Reshaping a nanobody against a FimD/PapC C-terminal domain

The target is a FimD/PapC C-terminal domain-containing protein from Enterobacteriaceae: VLLAVKMADGGIPPMGAEVMNSEGAVIGMVGQGGQVYARISTPSGSLLVRWGKGANRRCRVPYQFDMHSPENVIYLTTTCERK

The starting binder is a 118-residue nanobody: QVQLVETGGGLVQAGGSLRLSCATSGFTGAPDFAGWYRQAPGKERELVASIILGIFINYADSVKGRFTISRDNAKNTISLEMNSLKPDDTAVYYCNIFDFNEPSKRNWGQGTQVTVSS

Structure prediction before any mutation:
């Protein structure tokens, strides 16, 4: 799954930021341009994007995907919210 | 446990080229993530190039157009071809690989020193 994310202040997560599911497992990573690459097993949920310690170096991405085409990479633009 | 051995660093003049190699062991198949990082003195380790899910290649802005990452799954190696080197590229370079959704600990090799003189 491919997501393009922006934070509420207009910034983007840095390349190399880790993407975690709700269980704390690293399921992906941020590439260039704030793009999130992740292997997601559920059609909806929330991702944690983390690039350091503290609340100012993380944000969350709610997601919901249409699973009609399961073999294709899904591209979405969404907001990464500070929490 | 994945083992990582970086080679190919050295001293070069600005404008020169180097090719780094990363031998990986303890990992089979194509990784979800393969990447090269670097760390200069007094700075945090930064990702400079990656191959994600086998097909998505990404570069940090500071190296785009000059560095090329590749992976040879049959030889279990990751390469970084560095051209048009600048003094700002001076750092210890590290590789890493992993699959998403696997328990992971950060397991780093010794790195390879790249020094670019002006």
């Amino acid at each position: 799954v491919l997501l393009a994310v922006k934070m509420a202040d207009g910034g983007i997560p840095p390349m190399g930021a880790e993407v975690m599911n709700s269980e704390g497992a690293v399921i992906g990573m941020v590439g260039q341009g704030g793009q999130v690459y992740a292997r997601i097993s559920t059609p909806s949920g929330s991702l944690l994007v983390r690039w350091g310690k503290g609340a100012n170096r993380r944000c969350r991405v709610p997601y919901q995907f249409d699973m009609h085409s399961p073999e294709n990479v899904i591209y979405l633009t969404t907001t990464c919210e500070r929490k | 446990q994945v083992q990582l051995v970086e080679t190919g660093g050295g001293l070069v003049q600005a404008g020169g080229s180097l090719r780094l190699s990363c031998a990986t062991s303890g990992f089979t198949g194509a990784p979800d993530f393969a990447g090269w990082y670097r760390q200069a003195p007094g700075k945090e380790r930064e990702l400079v190039a990656s191959i994600i899910l086998g097909i998505f290649i990404n570069y940090a802005d500071s190296v785009k157009g000059r560095f090329t990452i590749s992976r040879d799954n049959a030889k279990n190696t990751i390469s970084l071809e560095m051209n048009s080197l600048k003094p700002d590229d001076t750092a210890v370079y590290y590789c890493n690989i992993f699959d998403f959704n696997e328990p992971s600990k950060r397991n780093w090799g010794q790195g390879t020193q790249v020094t670019v003189s002006s």

The site spans the target's strand residues Leu2, Ala4, Ile27 to Gln32, Tyr37 to Arg39 and Val73, along with Met15 and Val26 in loops. Numbering runs sequentially along each chain rather than by an antibody scheme. All structures and changes in binding here come from computation, not experiment. Each round mutates the template, the best design so far.

What does Leu53Phe do in the binder's CDR2? The leucine only grazes the target's Arg39. Predicted affinity rises, and this becomes the template. Phe53 lies against the target's Tyr37, Ala38 and Arg39, probably because a broad ring covers surface that leucine cannot. The binder's Phe100 also gains contacts, while its Asn101 loses a backbone hydrogen bond.

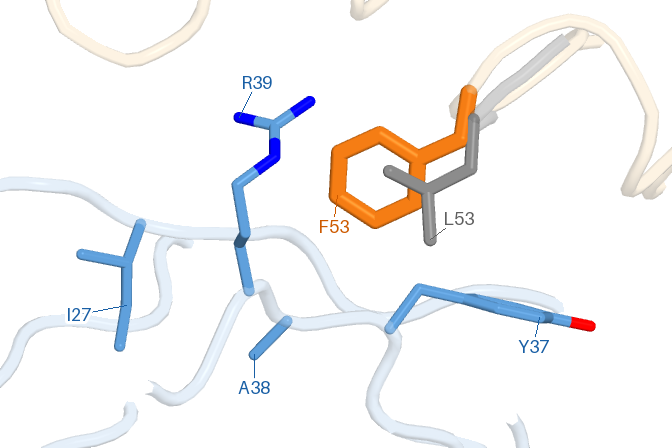
Leu53Phe near the target's Tyr37, Ala38 and Arg39, with the old side chain gray, the new one orange and target residues blue. These views use one predicted model apiece and draw its polar contacts as dashes; the description keeps to bonds found in a majority of the models.

How about Ala30Arg in CDR1 with Phe100Tyr in CDR3? Ala30 has no stable contact, while Phe100 covers the target's Val26 to Met29. The predicted effect is positive, and both mutations carry forward. Arg30 finds no steady partner and Tyr100 lets go of Met29, but the binder's Phe53 now reaches Leu2 and its Phe56 reaches Ala4. Neither mutation can be credited alone.

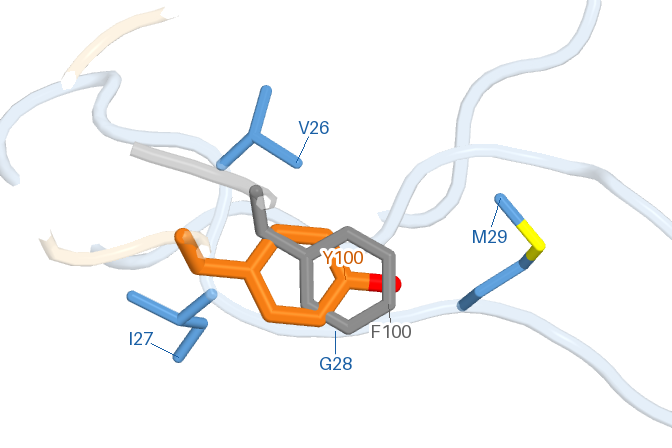
Phe100Tyr beside the target's Val26 to Met29.

What happens with Phe53Met and Phe56Leu? These CDR2 rings share the target's Tyr37, with Phe53 also on Leu2, Ala38 and Arg39, and Phe56 on Ala4. Predicted affinity falls sharply, and no reliable pose emerges. Both replacements are hydrophobic, which suggests that ring shape matters at one or both positions.

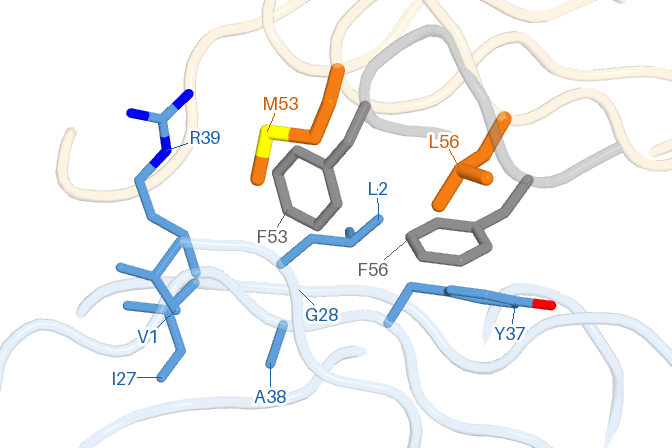
Phe53Met and Phe56Leu near the target's Leu2, Tyr37 and Arg39.

Do Ile55Arg and Phe98Met make a difference? Ile55 in CDR2 brushes the target's Leu2 and Val73, and Phe98 in CDR3 brushes Met29. Predicted affinity is essentially unchanged, so the template stays. The new side chains are just as peripheral, which may explain the tolerance, though the binder's Phe56 slips off Ala4.

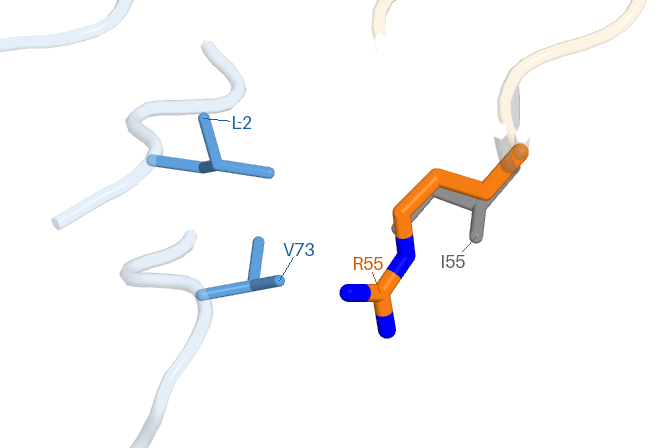
Ile55Arg beside the target's Leu2 and Val73.

And if Phe98Met comes with Asn101Gly? Phe98 has only its light touch on the target's Met29, and Asn101, also in CDR3, has no lasting contact. The predicted effect is neutral, and neither is kept. Met98 has no steady partner, while Gly101 forms a backbone-to-backbone hydrogen bond with the target's Val26, perhaps helped by glycine's flexibility.

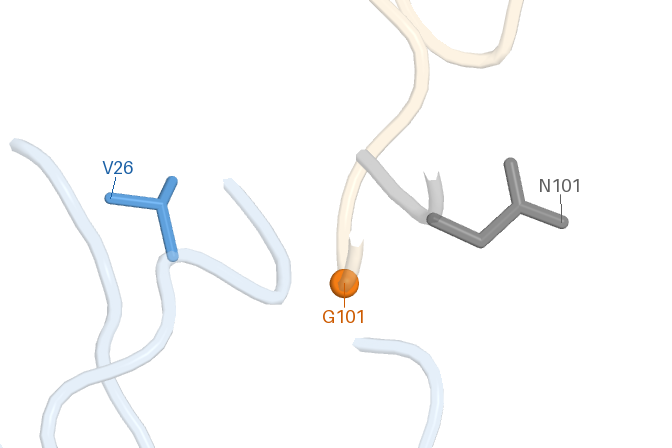
Asn101Gly next to the target's Val26.

What comes of Tyr59Trp in CDR2? Tyr59 hydrogen bonds through its backbone to the target's Gln32. The mutation is predicted to impair binding. Trp59 keeps that bond and adds both packing and further hydrogen bonding with Gln32, so the contacts do not explain the loss.

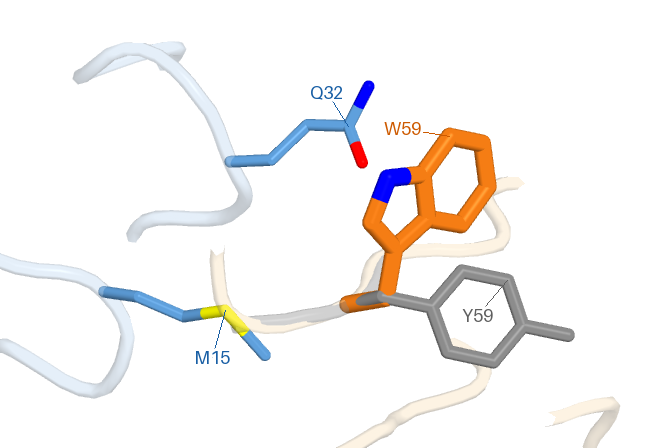
Tyr59Trp with the target's Met15 and Gln32.

How do Phe33Tyr and Ile57Met fare? Phe33 in CDR1 rests on the target's Met29, and Ile57 in CDR2 skims Gln32. Predicted affinity decreases, although the contacts look the same afterward. A hydroxyl may be costly to bury near the hydrophobic Met29, but Met57 could also be responsible.

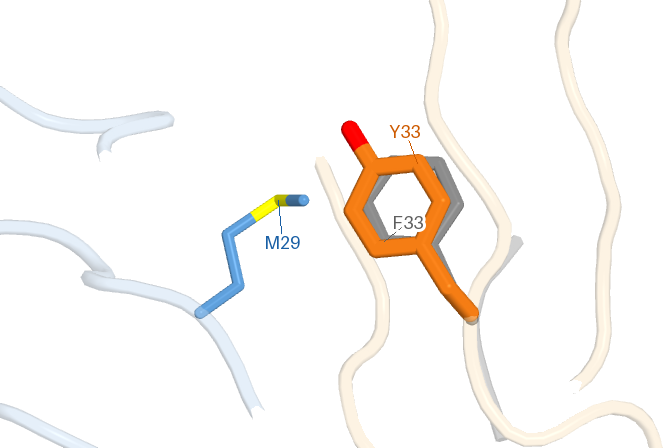
Phe33Tyr beside the target's Met29.

What about Phe56Ile with Tyr59Thr? Phe56 sits on the target's Ala4 and Tyr37, and Tyr59 makes its backbone bond to Gln32. The predicted effect is strongly negative, with no dependable pose. Threonine could in principle keep a backbone bond, so the missing Phe56 ring is a plausible cause, though the pair cannot be separated.

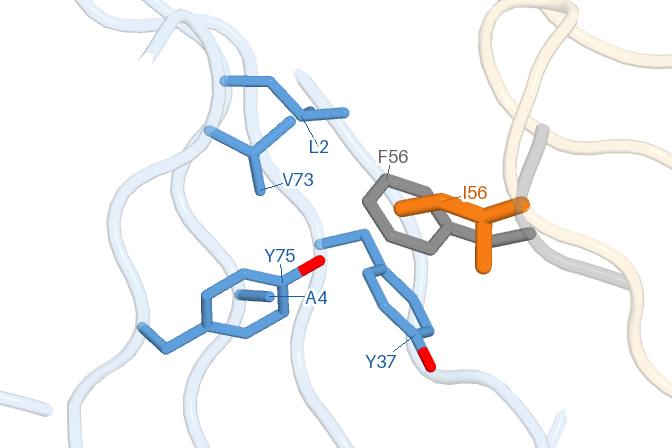
Phe56Ile near the target's Ala4, Tyr37 and Val73.

What does Asn101Gly do alone? The template's asparagine has no regular partner on the target. Predicted affinity holds level, and the template is retained. Gly101 again bonds to the backbone of the target's Val26, a gain possibly offset by a floppier loop. The similar result with Phe98Met included suggests that mutation is roughly neutral too.

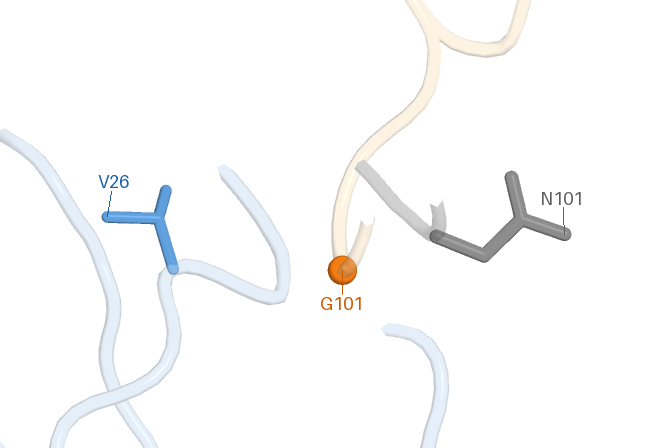
Asn101Gly and the target's Val26.

Where do Phe53Asp and Ile57Met lead? Phe53 spans the target's Leu2 and Tyr37 to Arg39, whereas Ile57 hardly meets Gln32. Predicted affinity drops steeply, and the model cannot place the binder with confidence. Aspartate might pair with Arg39, but it likely leaves the hydrophobic surface uncovered and is costly to strip of water. Met57 may add to the loss.

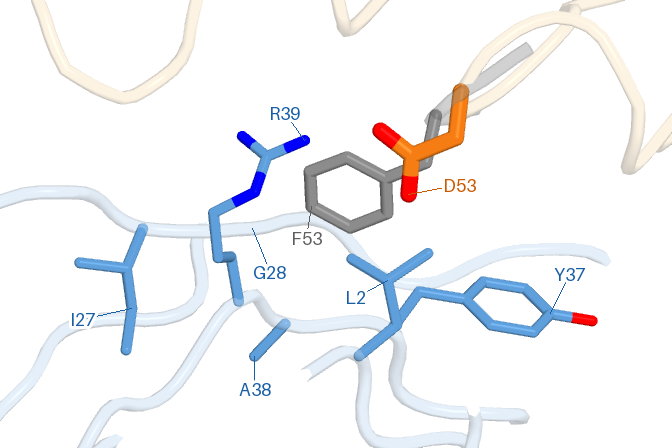
Phe53Asp, with the variant overlaid on the template's pose, near the target's Leu2, Tyr37 and Arg39.

What is the effect of Ser50Ala and Asn58Tyr, both in CDR2? Ser50 is only just in reach of the target's Met15. Asn58 nestles against Met15, Gly31 and Gln32 and hydrogen bonds to the Gln32 backbone. The pair is predicted to impair binding severely, leaving the pose uncertain. Tyrosine may be too large for asparagine's niche, although Ala50 is not ruled out.

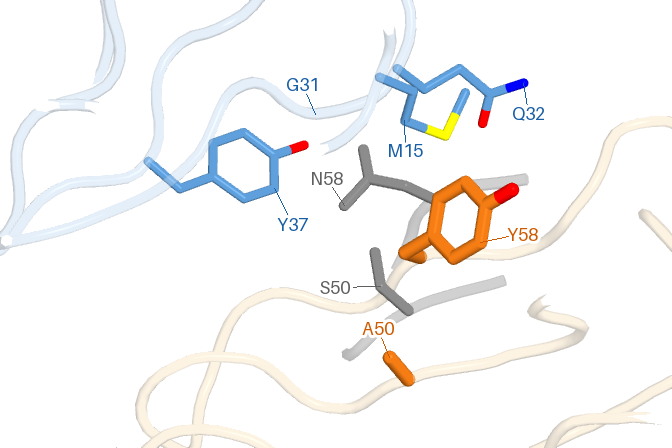
Asn58Tyr and Ser50Ala near the target's Met15, Gly31 and Gln32.

How does CDR3 respond to Tyr100Phe with Lys105Glu? Tyr100 lies along the target's Val26 to Gly28, and Lys105 has no persistent contact. Predicted affinity decreases greatly. Phe100 trades Val26 for Met29, and the binder's Phe53 and Phe56 lose Leu2 and Ala4 respectively. Glu105 finds no stable partner, so any effect of the charge reversal is probably indirect.

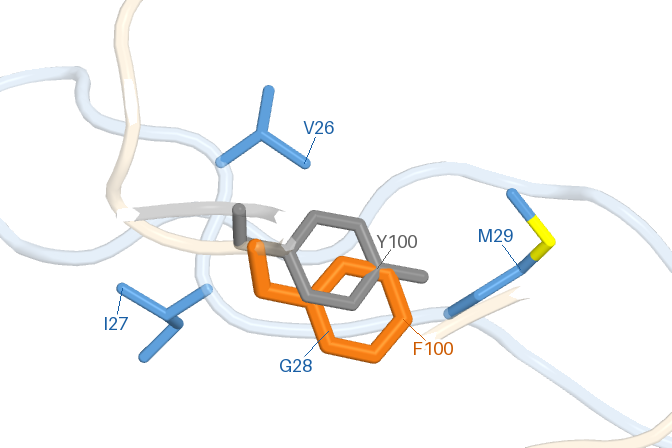
Tyr100Phe along the target's Val26 to Met29.

What follows from Asp32Tyr and Phe53Met? Asp32 in CDR1 forms a salt bridge with the target's Arg39, and Phe53 lies against that same arginine and its neighbors. The predicted effect is heavily negative, and no trustworthy pose remains. Disturbing both the charge pairing and the packing at Arg39 is the likely reason.

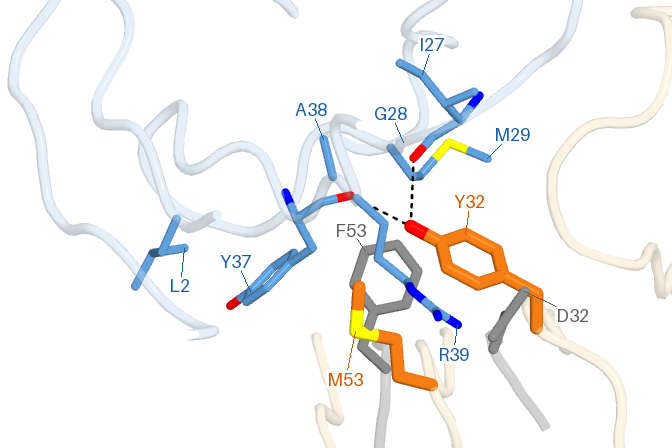
Phe53Met and Asp32Tyr around the target's Tyr37 and Arg39.

And Phe53Met alongside Tyr100Gln? Phe53 covers the target's Leu2 and Tyr37 to Arg39, while Tyr100 covers Val26 to Gly28. Predicted affinity falls a long way, and the binder shifts position. Met53 keeps only Leu2 and Arg39, Gln100 moves to Arg39, and the binder's Phe33 picks up Gly28 and Tyr37. The two rings may normally hold the pose together.

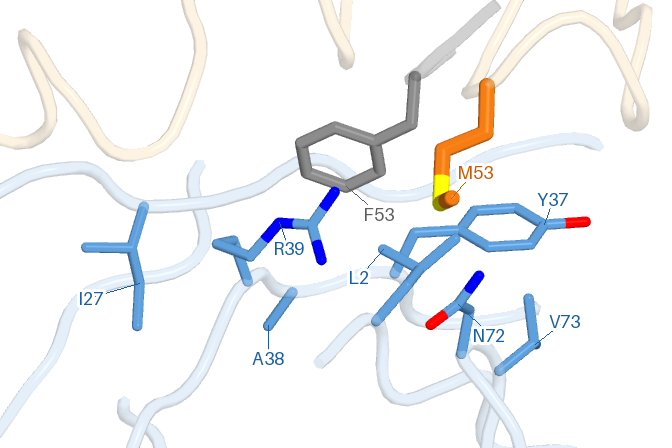
Phe53Met near the target's Leu2, Tyr37 and Arg39.

What does Phe33Trp change? The CDR1 phenylalanine contacts the target's Met29. Predicted affinity goes down. Trp33 spreads across Val26 to Met29, but the binder's Tyr100 loses Val26 and Gly28, and its Phe56 loses Ala4. The larger ring seems to compete with a neighbor for the same surface.

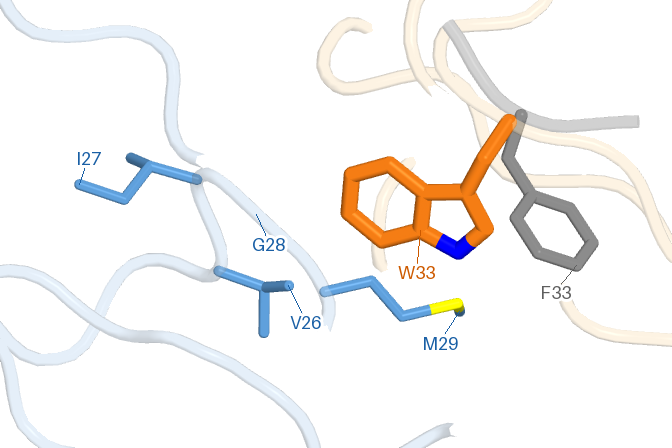
Phe33Trp beside the target's Val26 to Met29.

What happens when Pro31Arg accompanies Tyr100Phe? Pro31 in CDR1 has no steady contact, and Tyr100 rests on the target's Val26 to Gly28. The pair is predicted to improve binding and becomes the template. Phe100 now covers Val26 through Met29, while the binder's Phe56 gains Val73 and its Phe98 gains Met29. Arg31 has no stable partner, and the binder's Arg30 approaches Arg39 despite their like charges. Since Tyr100Phe fared poorly with Lys105Glu, its companion evidently matters, perhaps through charge or loop shape.

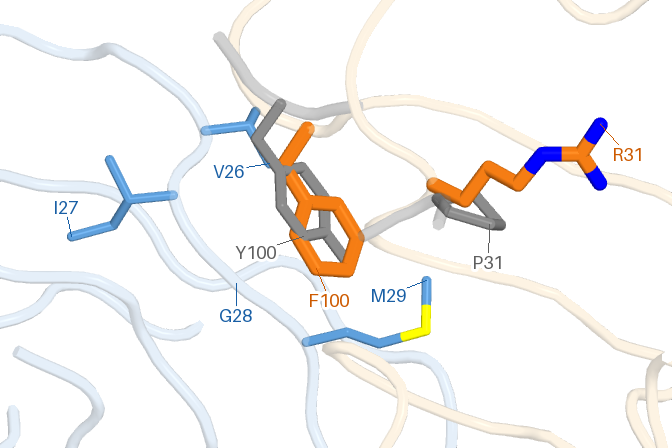
Tyr100Phe and Pro31Arg, with the target's Val26 to Met29.

That design is the best overall, with a confidently modelled interface and far higher predicted affinity than the start. It carries Ala30Arg, Pro31Arg and Leu53Phe, with position 100 back at phenylalanine.

Its sequence is: QVQLVETGGGLVQAGGSLRLSCATSGFTGRRDFAGWYRQAPGKERELVASIIFGIFINYADSVKGRFTISRDNAKNTISLEMNSLKPDDTAVYYCNIFDFNEPSKRNWGQGTQVTVSS

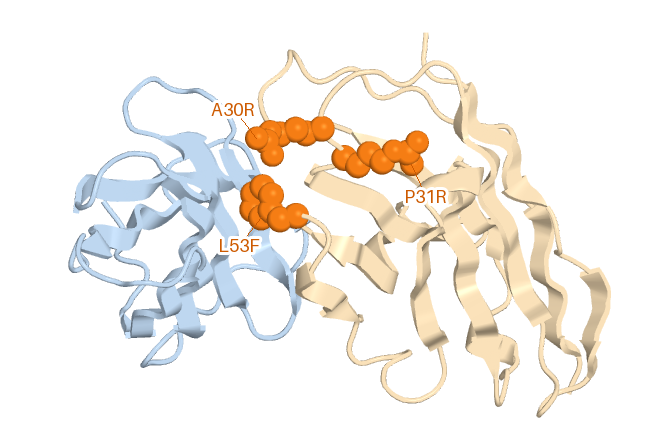
The final complex, with the target pale blue, the binder pale orange and side chains that differ from the start as orange spheres.

For this target, the predictions favor aromatic rings laid across its strands. The clearest case is phenylalanine at binder position 53, over the target's Leu2 and Tyr37 to Arg39, with Phe56 nearby on Ala4, Tyr37 and Val73. The target's Val26 to Met29 stretch suits phenylalanine or tyrosine at binder position 100, with phenylalanine at 33 on Met29.

Around that core, they favor keeping the binder's Asp32 paired with Arg39, and its compact Asn58 and its Tyr59 at Gln32. Arginines at binder positions 30 and 31 accompany predicted gains, though neither was tried alone, while 55, 98 and 101 look tolerant.

The predictions argue against tryptophan at binder positions 33 and 59 and, on evidence from paired mutations, against non-aromatic residues at 53, 56 or 100, a bulky one at 58 and glutamate at 105. Extra contacts alone are a poor guide to predicted affinity, especially when they displace a neighboring ring.